The target was a bacterial secretion system C-terminal sorting domain-containing protein.

Target sequence: MTVSKEVEKTDIPAVFAMDQNYPNPFNPSTNIRFSLPQASNVTLAVYDMLGRKVATLINGEQMNAAYHTVKFDASALASGMYIYRIEAGSFVSTKKMMLIK

Starting minibinder sequence: EPLWKIFVKAYIKELEKNLGMSPDEVEESSDKFLDFLKMIRDEIPDDPDFNFLNDEEFEELRRLVREAAKKGVEAVIKFFRKLLER

This is the structural model for those sequences.
């Protein structure tokens, strides 16, 4: 038997999660971090206060088990509150963020 | 001010810019807006300002908005303005 180095990686998440964006409030860019404990089909979208989709940051992409960070650039959007929402398989998480230009 | 009122105020302003909507158009628009409010209620767990409606009360709200939509966009605006008074 060949003894191999520990294959357990410190960067493989134990749970699905999406973090609060950072910075928040932001101008005009922010980072959205999420964790996938297993490979998942991911959609990450941003909505305005009327429920209109104003950005799709990830559109039904297959992504590996890992911590992921996506930069969102809101240069084209007006100051205000926005909603960001992830779907990763059956996992769903929704949070709010504040753009202050 | 409660978060849900901020969203409702934004929707009223949108309707006021679109007074020509047919009853069918405003019904569809308001159904989508209420779906969004329900998502906010259900999925943002730490919003202390959202005034709770349980699922049954939310369905009653949807029914009342649909009834207003049959009368047109101005009736829906009036309905939501009255809702803000709560």
């Amino acid at each position: 038997m060949t003894v191999s180095k520990e294959v357990e990686k410190t960067d493989i998440p134990a749970v699905f999660a999406m973090d609060q964006n950072y910075p928040n409030p932001f101008n005009p860019s922010t980072n959205i971090r999420f964790s996938l404990p297993q490979a998942s089909n991911v959609t990450l979208a941003v909505y305005d206060m009327l429920g209109r989709k104003v950005a799709t940051l990830i559109n039904g992409e297959q992504m590996n088990a890992a911590y992921h960070t996506v930069k969102f650039d809101a240069s084209a959007l007006a100051s205000g509150m926005y909603i960001y929402r992830i779907e990763a398989g059956s996992f769903v998480s929704t949070k709010k963020m504040m753009l202050i230009k | 001010e409660p978060l849900w009122k901020i969203f409702v105020k934004a929707y009223i302003k949108e309707l006021e810019k679109n007074l020509g909507m047919s009853p069918d158009e405003v019904e569809e628009s308001s159904d989508k807006f209420l779906d969004f409010l329900k998502m906010i209620r259900d999925e943002i767990p730490d919003d202390p300002d959202f005034n709770f409606l349980n699922d049954e009360e939310f369905e009653e709200l949807r029914r009342l908005v649909r009834e207003a939509a049959k009368k047109g966009v101005e009736a829906v605006i009036k309905f939501f303005r009255k809702l803000l008074e709560r």

Every structure described here was computed, and every effect on binding comes from a calculated interface score rather than a measurement.

## Step 1: F36H

Binder F36, in helix 2, lay against the target loop residues M49, L50 and G51. Swapping it for histidine was predicted to be severely damaging. The complex could no longer be modelled reliably, so there were no new contacts to inspect. A smaller, more polar ring probably made a poor partner for this hydrophobic loop.

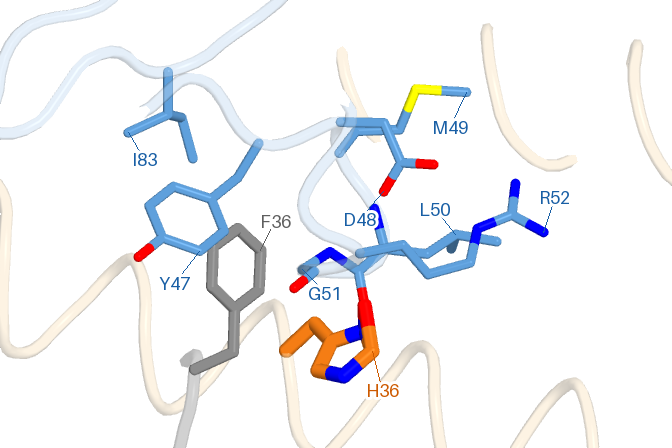
F36H, with the old side chain in gray, the new one in orange, and target residues Y47 to R52 and I83 in blue. In every panel, a dashed line is a polar contact in that particular model; the text follows the consensus of the predictions, so the two can differ.

## Step 2: Y11F/E14G

In binder helix 1, Y11 and E14 both touched target L50, and E14 formed a salt bridge with target R52. The double swap was far inferior by the score and left the binder's placement uncertain. Glycine removed a contacting side chain and may have loosened the helix, but its effect could not be separated from the loss of the tyrosine hydroxyl.

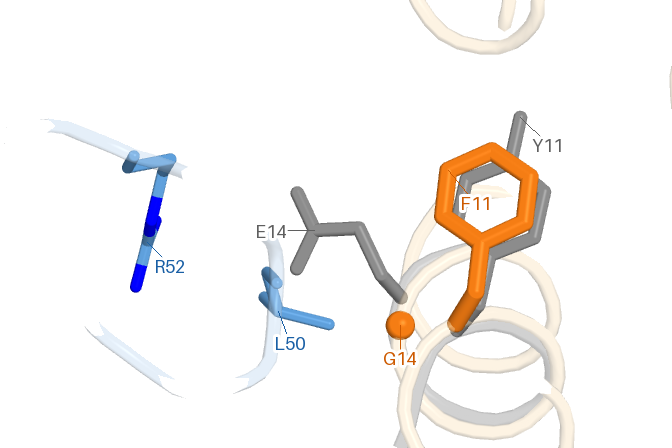
Y11F/E14G beside target L50 and R52.

## Step 3: I40V

This swap shortened a helix 2 side chain that rested on target I83. It was predicted to be tolerated, without any gain, and was not kept. V40 had no consistent partner, while binder E43 picked up target V92 and binder D47 formed a salt bridge with target K96. Those additions may have offset the loss.

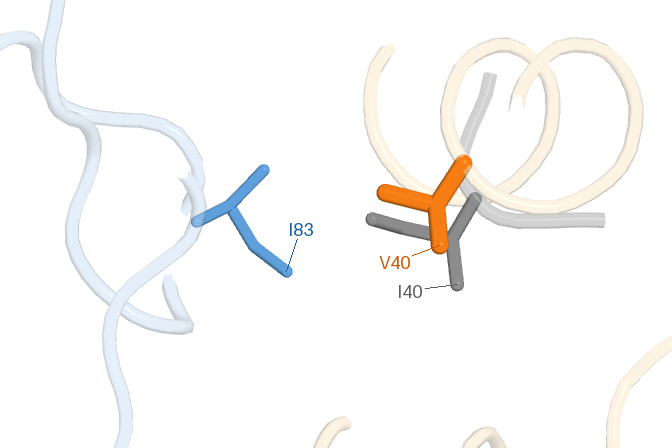
I40V next to target I83.

## Step 4: E43V

Binder E43, in helix 2, lay along target R85, paired with its charge and hydrogen-bonded to target T94. With valine there, the modelled interface deteriorated sharply, and no dependable arrangement of the chains emerged. Valine can form neither polar interaction, which was the likely problem.

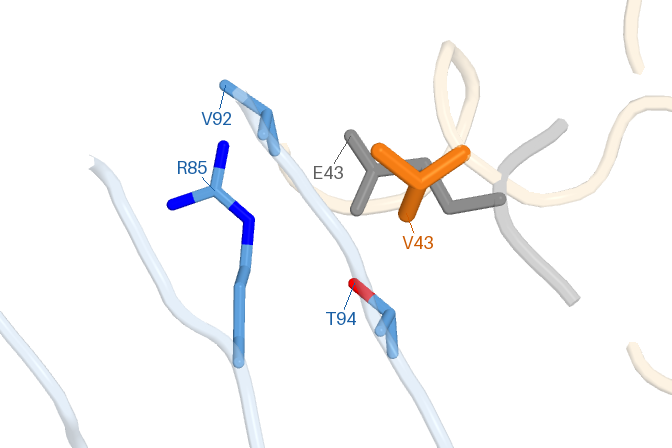
E43V with target R85, V92 and T94.

## Step 5: F7I

The ring of binder F7, in helix 1, spanned target M49, M81 and I83. Isoleucine was about level by the score, so the starting design remained the parent. I7 only grazed M49, binder A10 lost its own contact with that residue, and binder L3 shifted from target M81 to K96. The contacts did not explain why so much lost packing cost so little.

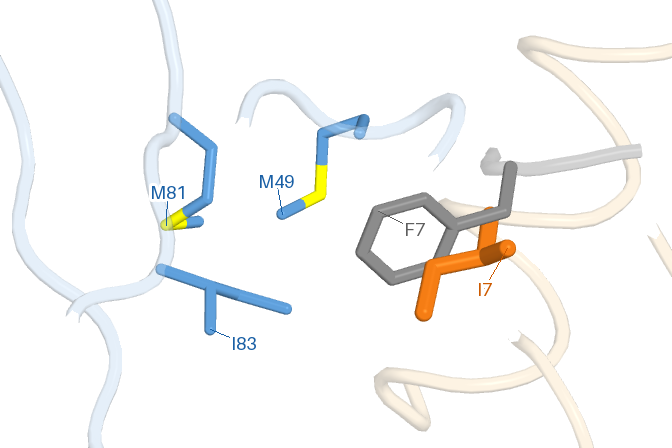
F7I facing target M49, M81 and I83.

## Step 6: A10Y/F36Y

Binder A10, in helix 1, touched target M49, while F36 covered the target loop from M49 to G51. Placing tyrosine at both positions was predicted to be damaging. No trustworthy model of the complex resulted. Crowding at position 10 and a poorly accommodated hydroxyl at position 36 were both plausible causes.

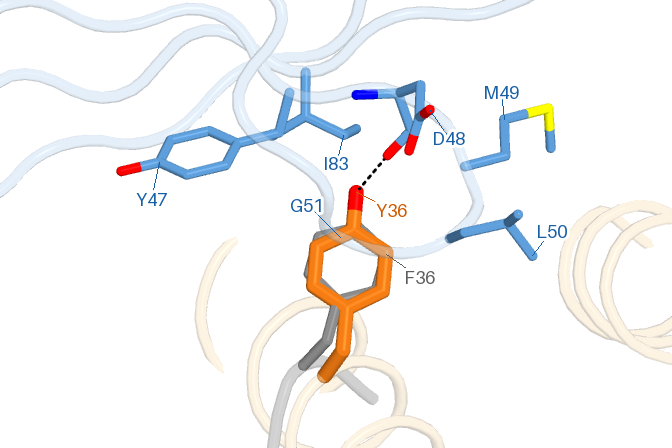
The F36Y swap near target Y47 to G51 and I83.

## Step 7: I44M

Binder I44 sat in the loop after helix 2 and contacted T94 on a target strand. The modelled interface improved greatly with methionine, and this variant became the parent. M44 retained T94 and also reached target K95, while binder E43 added contact with target V92. A flexible, unbranched chain probably followed the strand more closely than isoleucine could.

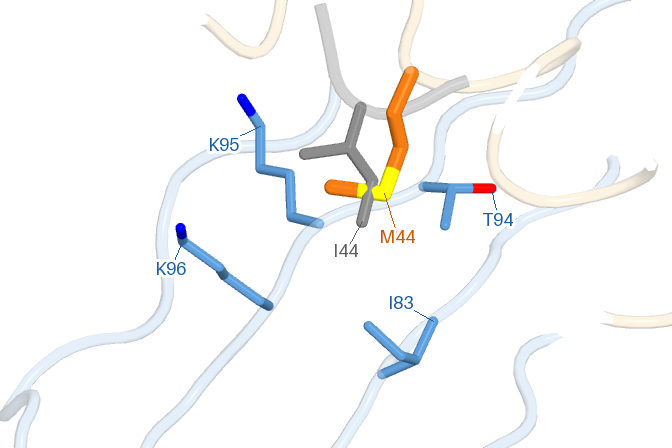
I44M alongside target I83, T94, K95 and K96.

## Step 8: F7I/E43D

In the new parent, binder F7 touched target M49, M81 and I83, and E43 engaged target R85, V92 and T94. The paired swaps were far inferior by the score. I7 held only M49. D43 preserved the salt bridge and hydrogen bond and leaned on T94, but no longer packed against R85 or V92. Binder M44 also lost target K95, while L3 gained target K96.

Since F7I alone had been tolerated in the earlier parent, E43D was the likelier culprit. This suggested that position 43 needed glutamate's reach as well as its charge.

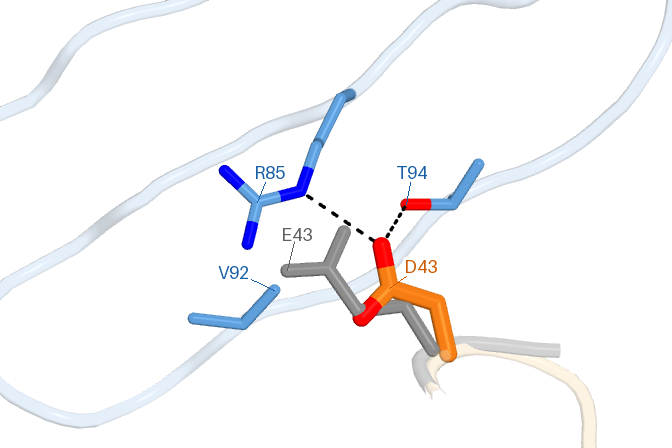
The E43D swap with target R85, V92 and T94.

## Step 9: E14F

Binder E14 rested against target L50 and made a salt bridge with target R52. Phenylalanine in its place was predicted to be damaging. The ring kept the L50 contact but gave up the charge pair and found no new partner. A large hydrophobic group may have been ill suited to a position beside an arginine.

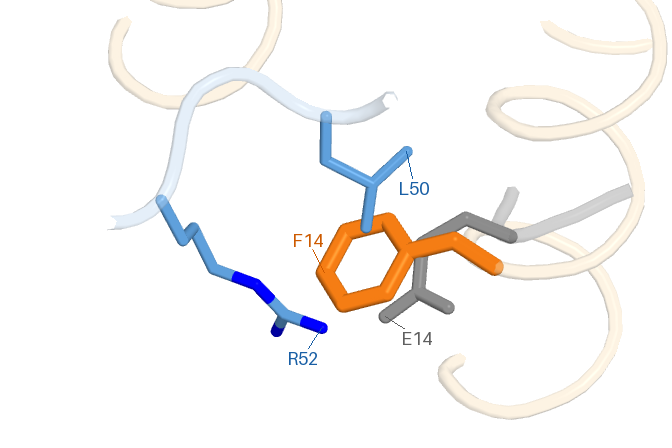
E14F near target L50 and R52.

## Step 10: F33W

Binder F33, in helix 2, only brushed target M49 and L50. Tryptophan was superior by the score and joined I44M in the parent. W33 settled against L50 and hydrogen-bonded to the backbone of M49, while binder F36 gained target Y47 and I83. The indole NH offers a donor that phenylalanine lacks, and this, together with the larger ring, probably seated the helix better on the target loop.

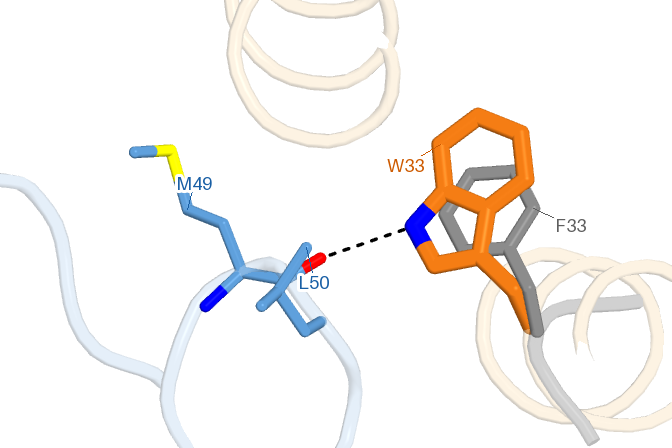
F33W beside target M49 and L50.

## Step 11: M39A

Binder M39, in helix 2, lay against target R85. When it was trimmed to alanine, the modelled interface deteriorated markedly. A39 made no lasting contact with the target, and binder F36 lost target Y47 and I83. Methionine seemed both to fit against the arginine side chain and to support the packing one helical turn away.

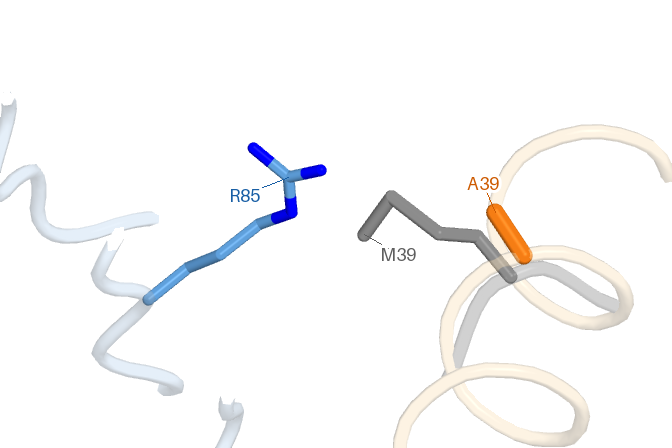
M39A opposite target R85.

## Step 12: E14Q/E43W

These swaps replaced the binder glutamates that paired with target R52 and R85. E14 also touched target L50, and E43 touched target V92 and T94. The combination was predicted to be highly damaging.

Both salt bridges disappeared, although Q14 stayed on L50 and W43 met target Y47, R85 and T94. Binder F50 gained target M81, but F36 lost target I83 and M39 lost R85. Added aromatic surface apparently could not make up for the missing charges and disturbed packing, though neither swap was tested alone.

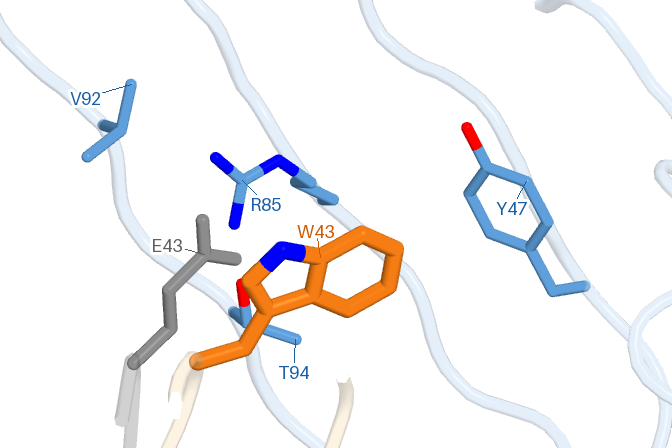
The E43W swap among target Y47, R85, V92 and T94.

## Step 13: L3A/I6M

Near the start of binder helix 1, L3 touched target M81 and K96, and I6 touched target M49. Together the swaps were predicted to be advantageous, and both were carried forward. A3 kept the same partners despite its size, while M6 lay on target M81 and M98 instead of M49.

Methionine may have extended the hydrophobic packing across the strands, with alanine leaving it room, but the gain could be assigned only to the pair. The salt bridge from binder E14 to target R52 was absent here, so it did not appear indispensable.

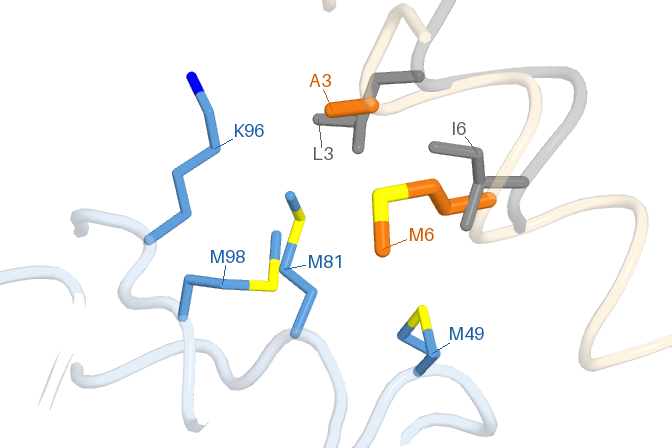
L3A/I6M with target M49, M81, K96 and M98.

## Step 14: A10V/M44W

Binder A10 contacted target M49, and M44 ran along target T94 and K95. Enlarging both gave a design far inferior to the parent by the score. V10 added target L50, W44 added target K96, and binder E14 regained its salt bridge with target R52. These contacts did not account for the decline, although the extra bulk may have strained the fit.

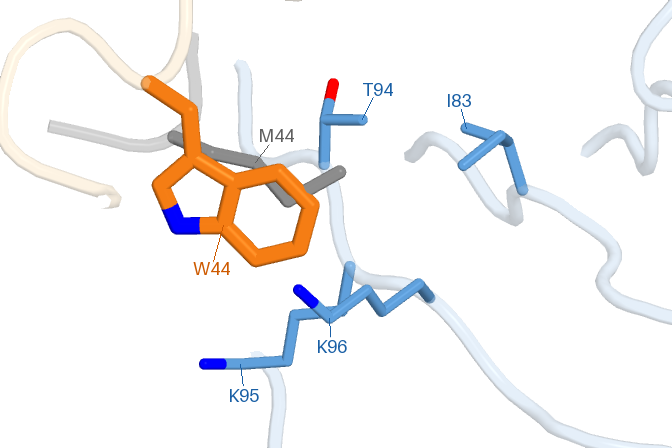
The M44W swap near target I83, T94, K95 and K96.

## Step 15: M39Y

Tyrosine replaced the helix 2 methionine that rested on target R85. The modelled interface deteriorated steeply. Y39 touched R85 and hydrogen-bonded to it, but binder E43 shifted its packing from R85 to target T94. Binder F36 traded target Y47 and I83 for M49, and E14 again paired with target R52.

As with M39A, F36 had lost its strand contacts. Position 39 therefore seemed to need methionine's size and flexibility more than an extra hydrogen bond.

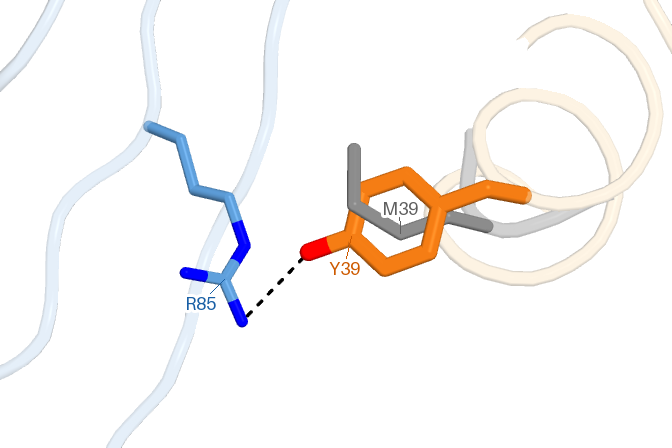
M39Y next to target R85.

## Step 16: M44W

Binder M44, the loop residue on target T94 and K95, was changed to tryptophan on its own. The swap was predicted to be damaging and was not kept. W44 retained both partners and added target K96, so the rigid ring probably fitted less well despite its wider reach. The decline was smaller than in step 14, implying that A10V had added harm in that pairing.

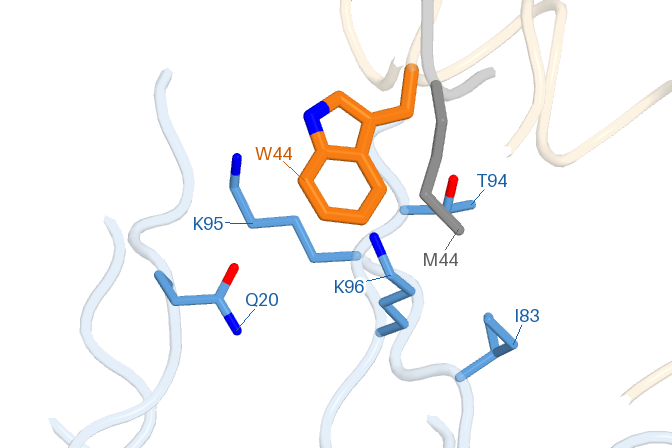
M44W with target Q20, I83, T94, K95 and K96.

## The resulting design

The best design carried L3A/I6M/F33W/I44M. It was far superior to the start by the score, and its interface was predicted with confidence.

Final sequence: EPAWKMFVKAYIKELEKNLGMSPDEVEESSDKWLDFLKMIRDEMPDDPDFNFLNDEEFEELRRLVREAAKKGVEAVIKFFRKLLER

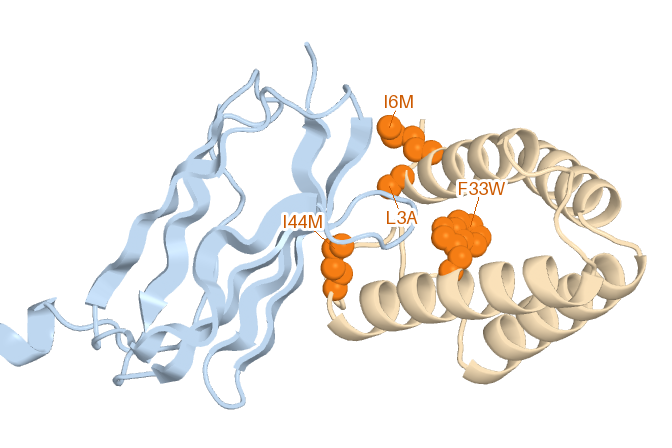
The final complex, with the target in pale blue, the binder in pale orange and the L3A/I6M/F33W/I44M side chains as orange spheres.

## What the target wanted

At the target's M49 to G51 loop, the predictions favored aromatic cover. Binder F36 linked this loop to target Y47 and I83, W33 supplied a hydrogen bond to the M49 backbone, and Y11 lay on L50. Histidine at binder position 36 was disfavored, as were the double swaps that enlarged A10. Glutamate remained the preferred residue at position 14, even though its salt bridge came and went.

Around target R85, V92 and T94, the models favored binder E43, with its negative charge and full length, flanked by a flexible M39. Every variant that altered either position was far inferior by the score.

Elsewhere on the strands, the predictions favored flexible hydrophobic side chains: binder M44 on target T94 and K95, and M6, paired with A3, on target M81 and M98. Binder D47 and D49 formed salt bridges with target K96 and F50 rested against it, though none of these was varied. Binder positions 7 and 40 each tolerated a smaller hydrophobic residue in the starting design. Large rings at positions 39 and 44 were best avoided, since they made new interactions yet worsened predicted binding.